Q: The target is the divalent-cation tolerance protein CutA from Pseudomonadota, with this sequence: MSTDYCVIYCTCPNQETAENLSALLLEKRLVACLNIVPNLSSHYIWQGKITKGEELLLVMKTKTSKLTQVEGLILEVHPYEFPEFIAMPIIYGNRQYLDWVNEVVD

The starting antibody Fv, numbered sequentially along each chain, is: VH: EVQLQQSGAEIVRSGASVKLSCAASGFTSTSIFIHWVKQRPEQGLEWIGWIHLYNGYTAYAPKFQGKATMTADTSSNTAYLQLSRLTSEDTAVYFCNGYIKRDGQPPLNYWGQGTTLTVSS VL: DVLMTQTPLSLPVSLGDQASISCRSSQSLLRPDGITQLEWYLQKPGQSPKLLIYKVSNRYSGVPDRFSGSGSGTDFTLKISRVEAEDLGVYYCFQKQVNQYTFGGGTKLEIK

A: All structures and binding effects discussed here are predicted by computation, not measured in a laboratory.

Q: What happens with heavy Ser31→Ala/Phe33→Val, both in CDR-H1?

A: Predicted affinity falls. In the starting design, Ser31 hydrogen-bonds to the backbone of target Glu81 and touches Phe82, while Phe33 rests against target Leu75 and Glu76. Losing a hydroxyl or a broad ring could each matter, but the variant cannot be placed reliably, so its contacts are unknown.

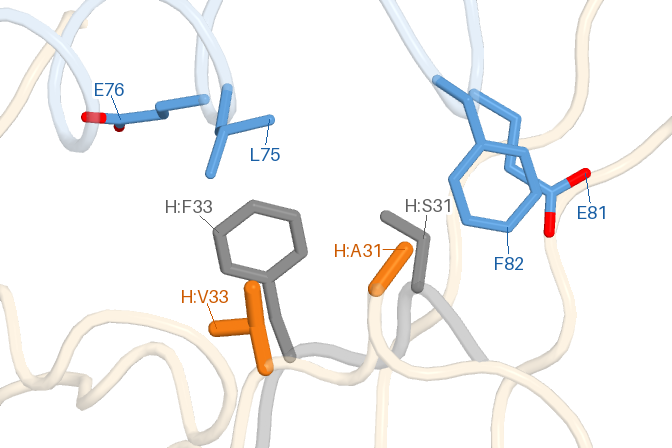
Heavy Ser31→Ala/Phe33→Val by target Leu75, Glu76, Glu81 and Phe82, with old side chains gray, new ones orange and target residues blue. Dashes in these pictures mark polar contacts in a single prediction; the text goes by what most predictions agree on, which may be fewer bonds.

Q: And heavy Lys101→Phe, in CDR-H3?

A: The variant is predicted to bind more weakly. The lysine donates hydrogen bonds to the backbone of target Leu75 and His78, where a helix ends. A phenylalanine side chain cannot do that, which may explain the loss, though the new binding geometry is uncertain.

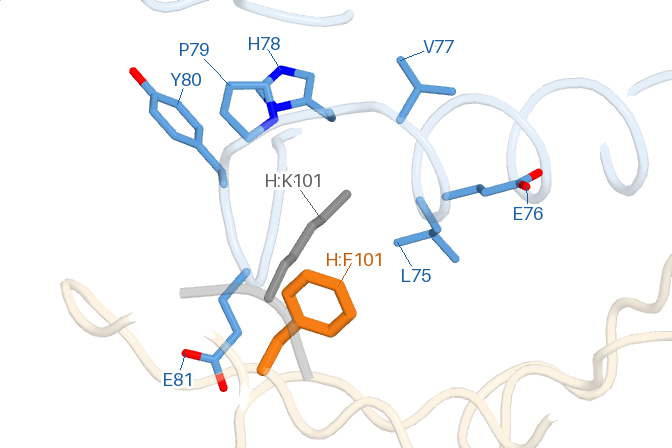
Heavy Lys101→Phe, overlaid on the earlier pose, by target Leu75 through Glu81.

Q: How does heavy Ser31→Gly with light Asp33→Asn fare?

A: The predicted effect is negative. Glycine removes the serine side chain at target Glu81 and Phe82, and asparagine neutralizes a CDR-L1 residue that lies against target Glu16 and Asn20. Again no dependable pose emerges, and neither substitution can be singled out.

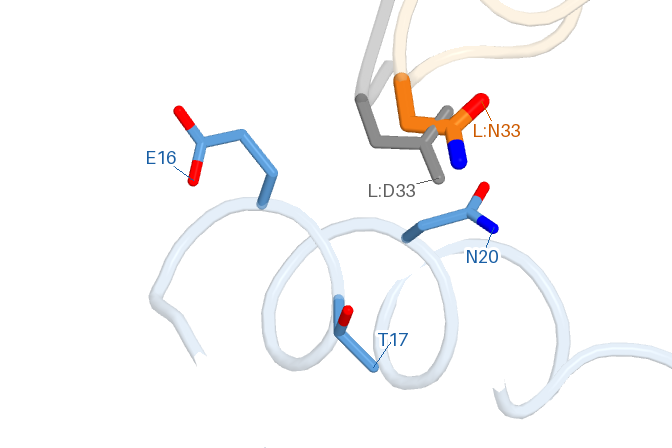
Light Asp33→Asn by target Glu16, Thr17 and Asn20.

Q: What about heavy Tyr57→Pro with light Pro32→Ile?

A: Predicted affinity rises sharply, and this becomes the working design. In CDR-H2, proline keeps the tyrosine's contacts with target Thr68, Glu71, Gly72 and Leu75, while giving up its hydrogen bond to Glu71. In CDR-L1, position 32 moves from target Asn20 to the nonpolar Ala23 and Leu24. A compact ring may sit better against the helix, and isoleucine may bury more hydrophobic surface, but the credit belongs to the pair.

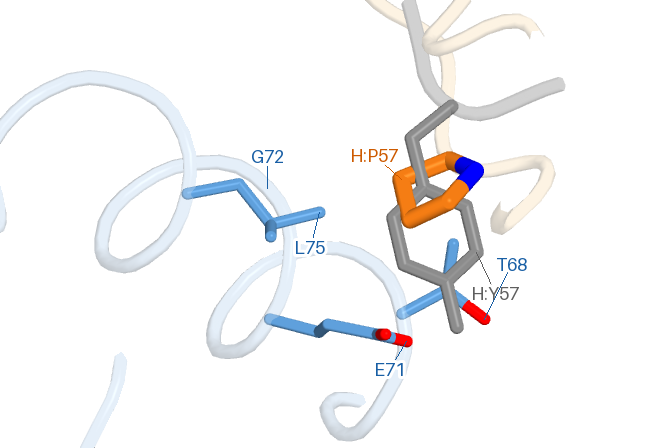
Heavy Tyr57→Pro by target Thr68, Glu71, Gly72 and Leu75.

Q: On that background, what does heavy Ser31→Asn/Phe33→Met do?

A: It is expected to reduce affinity. Asparagine preserves the serine's contact and backbone hydrogen bond with target Glu81. Methionine, however, loses target Leu75 and only grazes Glu76, making position 33 the likelier cause.

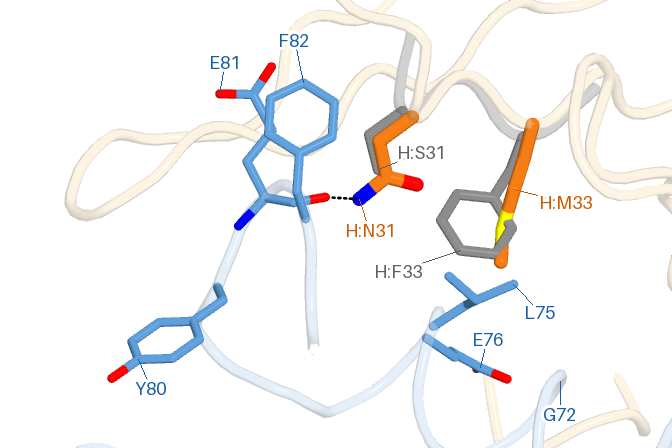
Heavy Ser31→Asn/Phe33→Met by target Leu75, Glu76, Glu81 and Phe82.

Q: Does light Arg31→Leu, in CDR-L1, make a difference?

A: It is predicted to be tolerated, with essentially no change, and is not carried forward. Arginine only brushes target Val77, and leucine only brushes target Asn20, as befits a position on the rim. Heavy Lys101 and Asp103 pick up contacts with target Glu81, without a net predicted benefit.

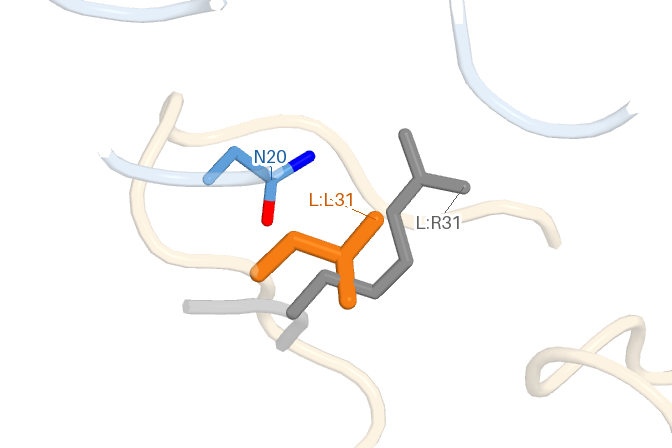
Light Arg31→Leu by target Asn20, with the old binder overlaid on the new pose.

Q: What comes of light Asp33→Ile/Lys96→Arg?

A: The pair is predicted to be very damaging. Isoleucine keeps the aspartate's contact with target Asn20 and adds Glu19, while either residue at position 96, in CDR-L3, scarcely reaches target Glu76. A hydrophobic group may be unwelcome among these polar residues, but the contacts do not account for so large a loss.

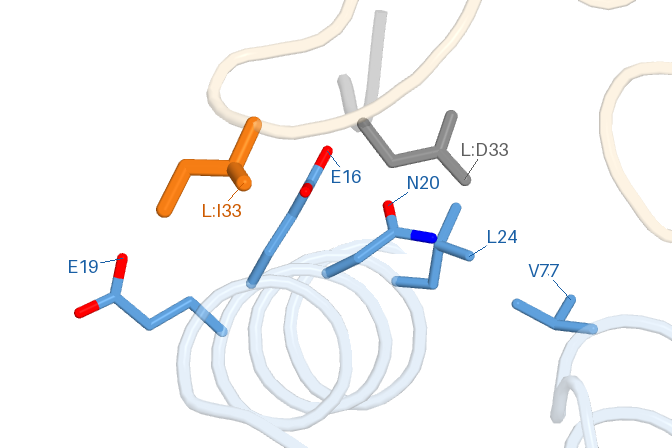
Light Asp33→Ile by target Glu16, Glu19 and Asn20.

Q: And heavy Phe33→Met by itself?

A: Predicted affinity falls. Once more, firm contact with target Leu75 and Glu76 dwindles to a glancing touch on Glu76. This substitution alone is therefore unfavorable, probably because a slender, flexible chain cannot cover the surface as a flat ring does.

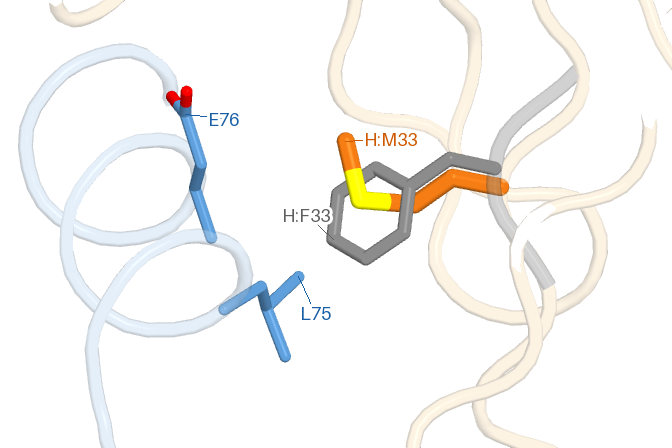
Heavy Phe33→Met by target Leu75 and Glu76.

Q: How does heavy Thr30→Ser/Pro57→Phe turn out?

A: This variant is predicted to bind much more weakly. Phenylalanine meets the same target residues as proline, and serine, in CDR-H1, settles against target Phe82, which threonine hardly reaches. Heavy His52, Lys101 and Asp103 also gain contacts, but heavy Trp50 loses target Gly72. A bulky ring at 57 may disturb the close fit to the helix, although the serine could share the blame.

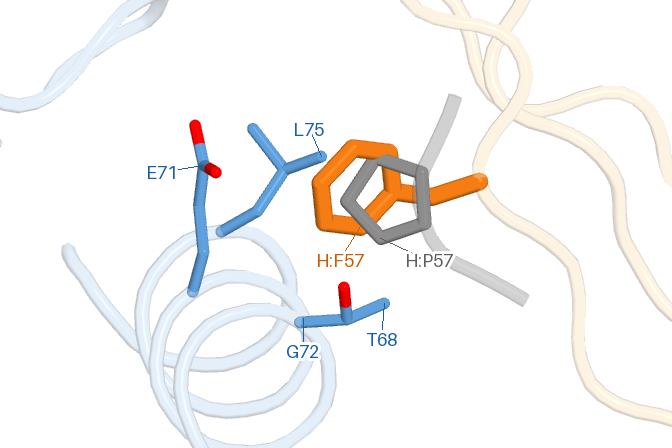
Heavy Pro57→Phe by target Thr68, Glu71, Gly72 and Leu75.

Q: What is the effect of light Asn99→Gly, in CDR-L3?

A: It is expected to enhance affinity, and it joins the working design. Both residues make only marginal contact with target Glu76. Heavy Asp103 gains a backbone hydrogen bond to target Glu81, but that bond also appears in trials that bring no improvement. Glycine might let the loop relax; the contacts leave the reason open.

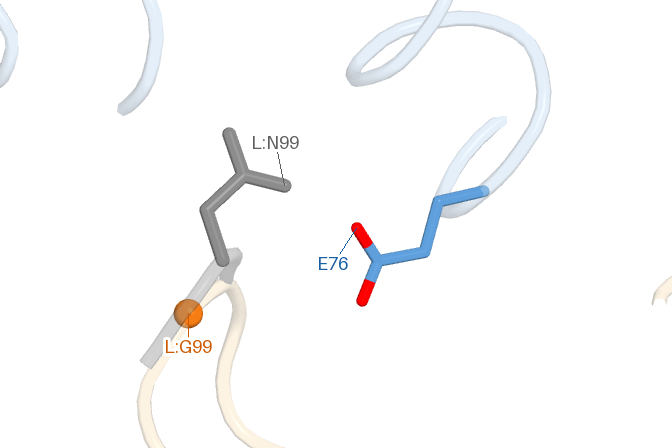
Light Asn99→Gly by target Glu76.

Q: What about heavy Asn55→Lys with light Asp33→Lys?

A: The predicted effect is strongly negative. Heavy position 55, in CDR-H2, stays against target Leu75 but loses its hydrogen bond to Glu71. Light Lys33 trades target Glu16 and Asn20 for a salt bridge with Glu19. Light Val98 gains contacts, while heavy Pro57 slips off target Glu71 and light Ile32 off Asn20. Adding positive charge near glutamates seemingly does not make up for the disturbed fit.

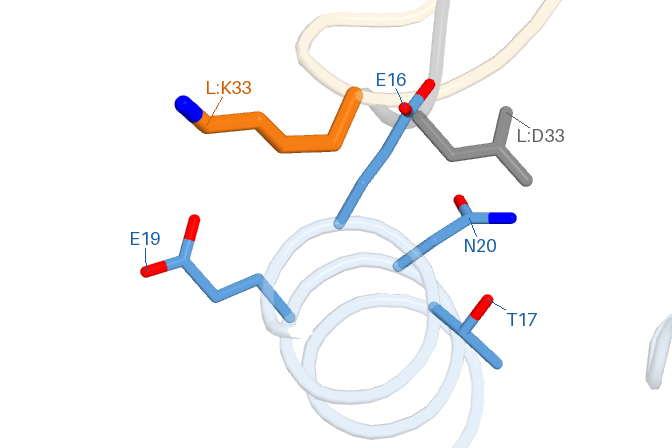
Light Asp33→Lys by target Glu16, Glu19 and Asn20.

Q: How does heavy Phe33→Leu/Arg102→Gly compare?

A: Predicted affinity falls steeply. Leucine makes no lasting target contact in place of the ring's hold on Leu75 and Glu76, and glycine drops the arginine's faint touch on target Glu81. Heavy Lys101 gains a hydrogen bond to the backbone of target Tyr80, but heavy Asn55 and Asp103 lose theirs to target Glu71 and Glu81. Both the missing ring and a looser CDR-H3 could contribute.

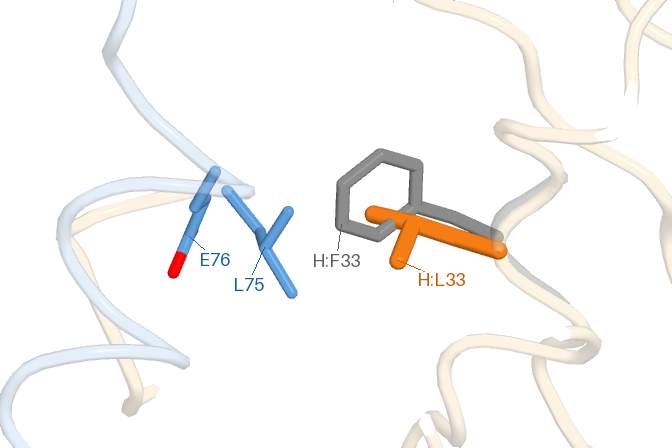
Heavy Phe33→Leu by target Leu75 and Glu76.

Q: And heavy Phe33→Leu with light Arg31→Lys?

A: This too is predicted to be highly damaging. Leucine reaches target Glu76 but not Leu75, and lysine loses the arginine's slight contacts with target Asn20 and Val77. Heavy Asn55 and Asp103 again lose hydrogen bonds, despite new ones from heavy Lys101 and light Val98. Since light position 31 tolerates another replacement, the leucine shared by these two trials is the stronger suspect.

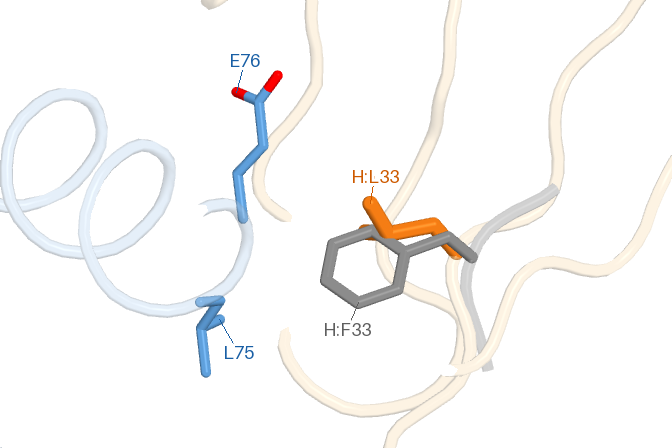
Heavy Phe33→Leu by target Leu75 and Glu76.

Q: What does light Asp33→Leu do alone?

A: It is expected to reduce affinity. The side chain shifts from target Glu16 and Asn20 to Glu19 and Asn20. Neighboring light Ile32 loses target Asn20, though light Val98 gains a backbone hydrogen bond to target Lys28. Every variant replacing this aspartate fares worse, which suggests that its size and charge suit the loop or its position, even beside acidic target residues.

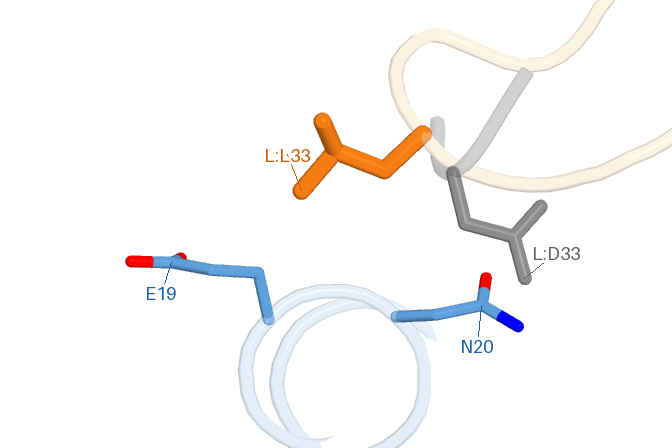
Light Asp33→Leu by target Glu19 and Asn20, with the old binder overlaid on the new pose.

Q: What happens with heavy Lys101→Gln?

A: The variant is predicted to bind more weakly. Glutamine touches target Pro79 and hydrogen-bonds to its backbone, giving up the lysine's bonds to target Leu75 and His78 and its contact with Glu81. Heavy Asp103 also loses a backbone bond to that glutamate. With phenylalanine unfavorable too, the site seems to need a long, positively charged donor for the carbonyls at the helix end.

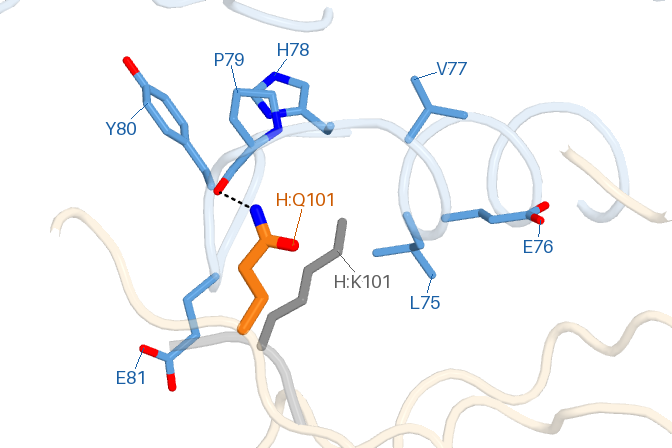
Heavy Lys101→Gln by target Leu75, His78, Pro79 and Glu81.

Q: And heavy Phe33→Lys/Asp103→His?

A: Predicted affinity falls a long way. Lysine loses target Leu75 and barely reaches Glu76, and heavy Pro57 also comes away from Leu75. Histidine moves to target Tyr80, removing the aspartate's like-charge clash with Glu81 but also its hydrogen bonds to that residue. Any relief from repulsion appears outweighed, though the two substitutions cannot be separated.

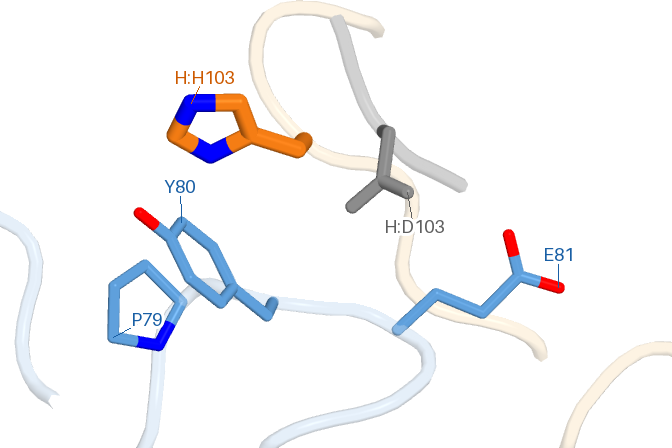
Heavy Asp103→His by target Pro79, Tyr80 and Glu81.

Q: Which design comes out best overall?

A: The one carrying heavy Tyr57→Pro and light Pro32→Ile/Asn99→Gly. It is predicted to bind much more tightly than the start, with moderate confidence in the modelled interface. Its sequence is: VH: EVQLQQSGAEIVRSGASVKLSCAASGFTSTSIFIHWVKQRPEQGLEWIGWIHLYNGPTAYAPKFQGKATMTADTSSNTAYLQLSRLTSEDTAVYFCNGYIKRDGQPPLNYWGQGTTLTVSS VL: DVLMTQTPLSLPVSLGDQASISCRSSQSLLRIDGITQLEWYLQKPGQSPKLLIYKVSNRYSGVPDRFSGSGSGTDFTLKISRVEAEDLGVYYCFQKQVGQYTFGGGTKLEIK

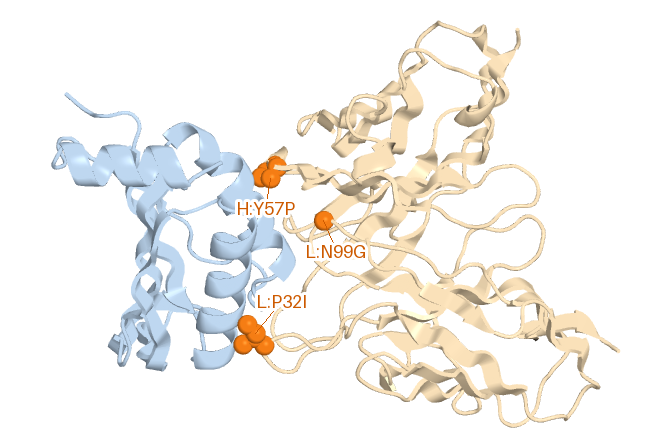
The final complex, with the target pale blue, the binder pale orange and side chains that differ from the start as orange spheres.

Q: What does this target want from a binder?

A: The predictions favor close coverage of the target helix from Thr68 to Glu76, especially Leu75. That means an aromatic ring at heavy 33 and probably a compact residue such as proline at heavy 57, with heavy Asn55 hydrogen-bonding to target Glu71. Heavy Trp50 and His52 and light Val98 and Tyr101 also line this helix, though no trial varies them.

Where the helix ends, the predictions favor lysine at heavy 101 for the backbone of target Leu75 and His78. Polar residues at heavy 29, 31 and 103 hydrogen-bond to target Glu81, although their individual worth is not established.

On the light chain, they favor glycine at 99, aspartate at 33 and, as part of a pair, isoleucine at 32, which ends up against target Glu19 and Asn20. Light 31 appears more permissive.

The predictions argue against giving up the ring at heavy 33, replacing heavy Lys101 with a neutral residue, or putting a hydrophobic side chain at light 33. Less certainly, they discourage a bulky aromatic at heavy 57 and lysines added simply because target glutamates are nearby.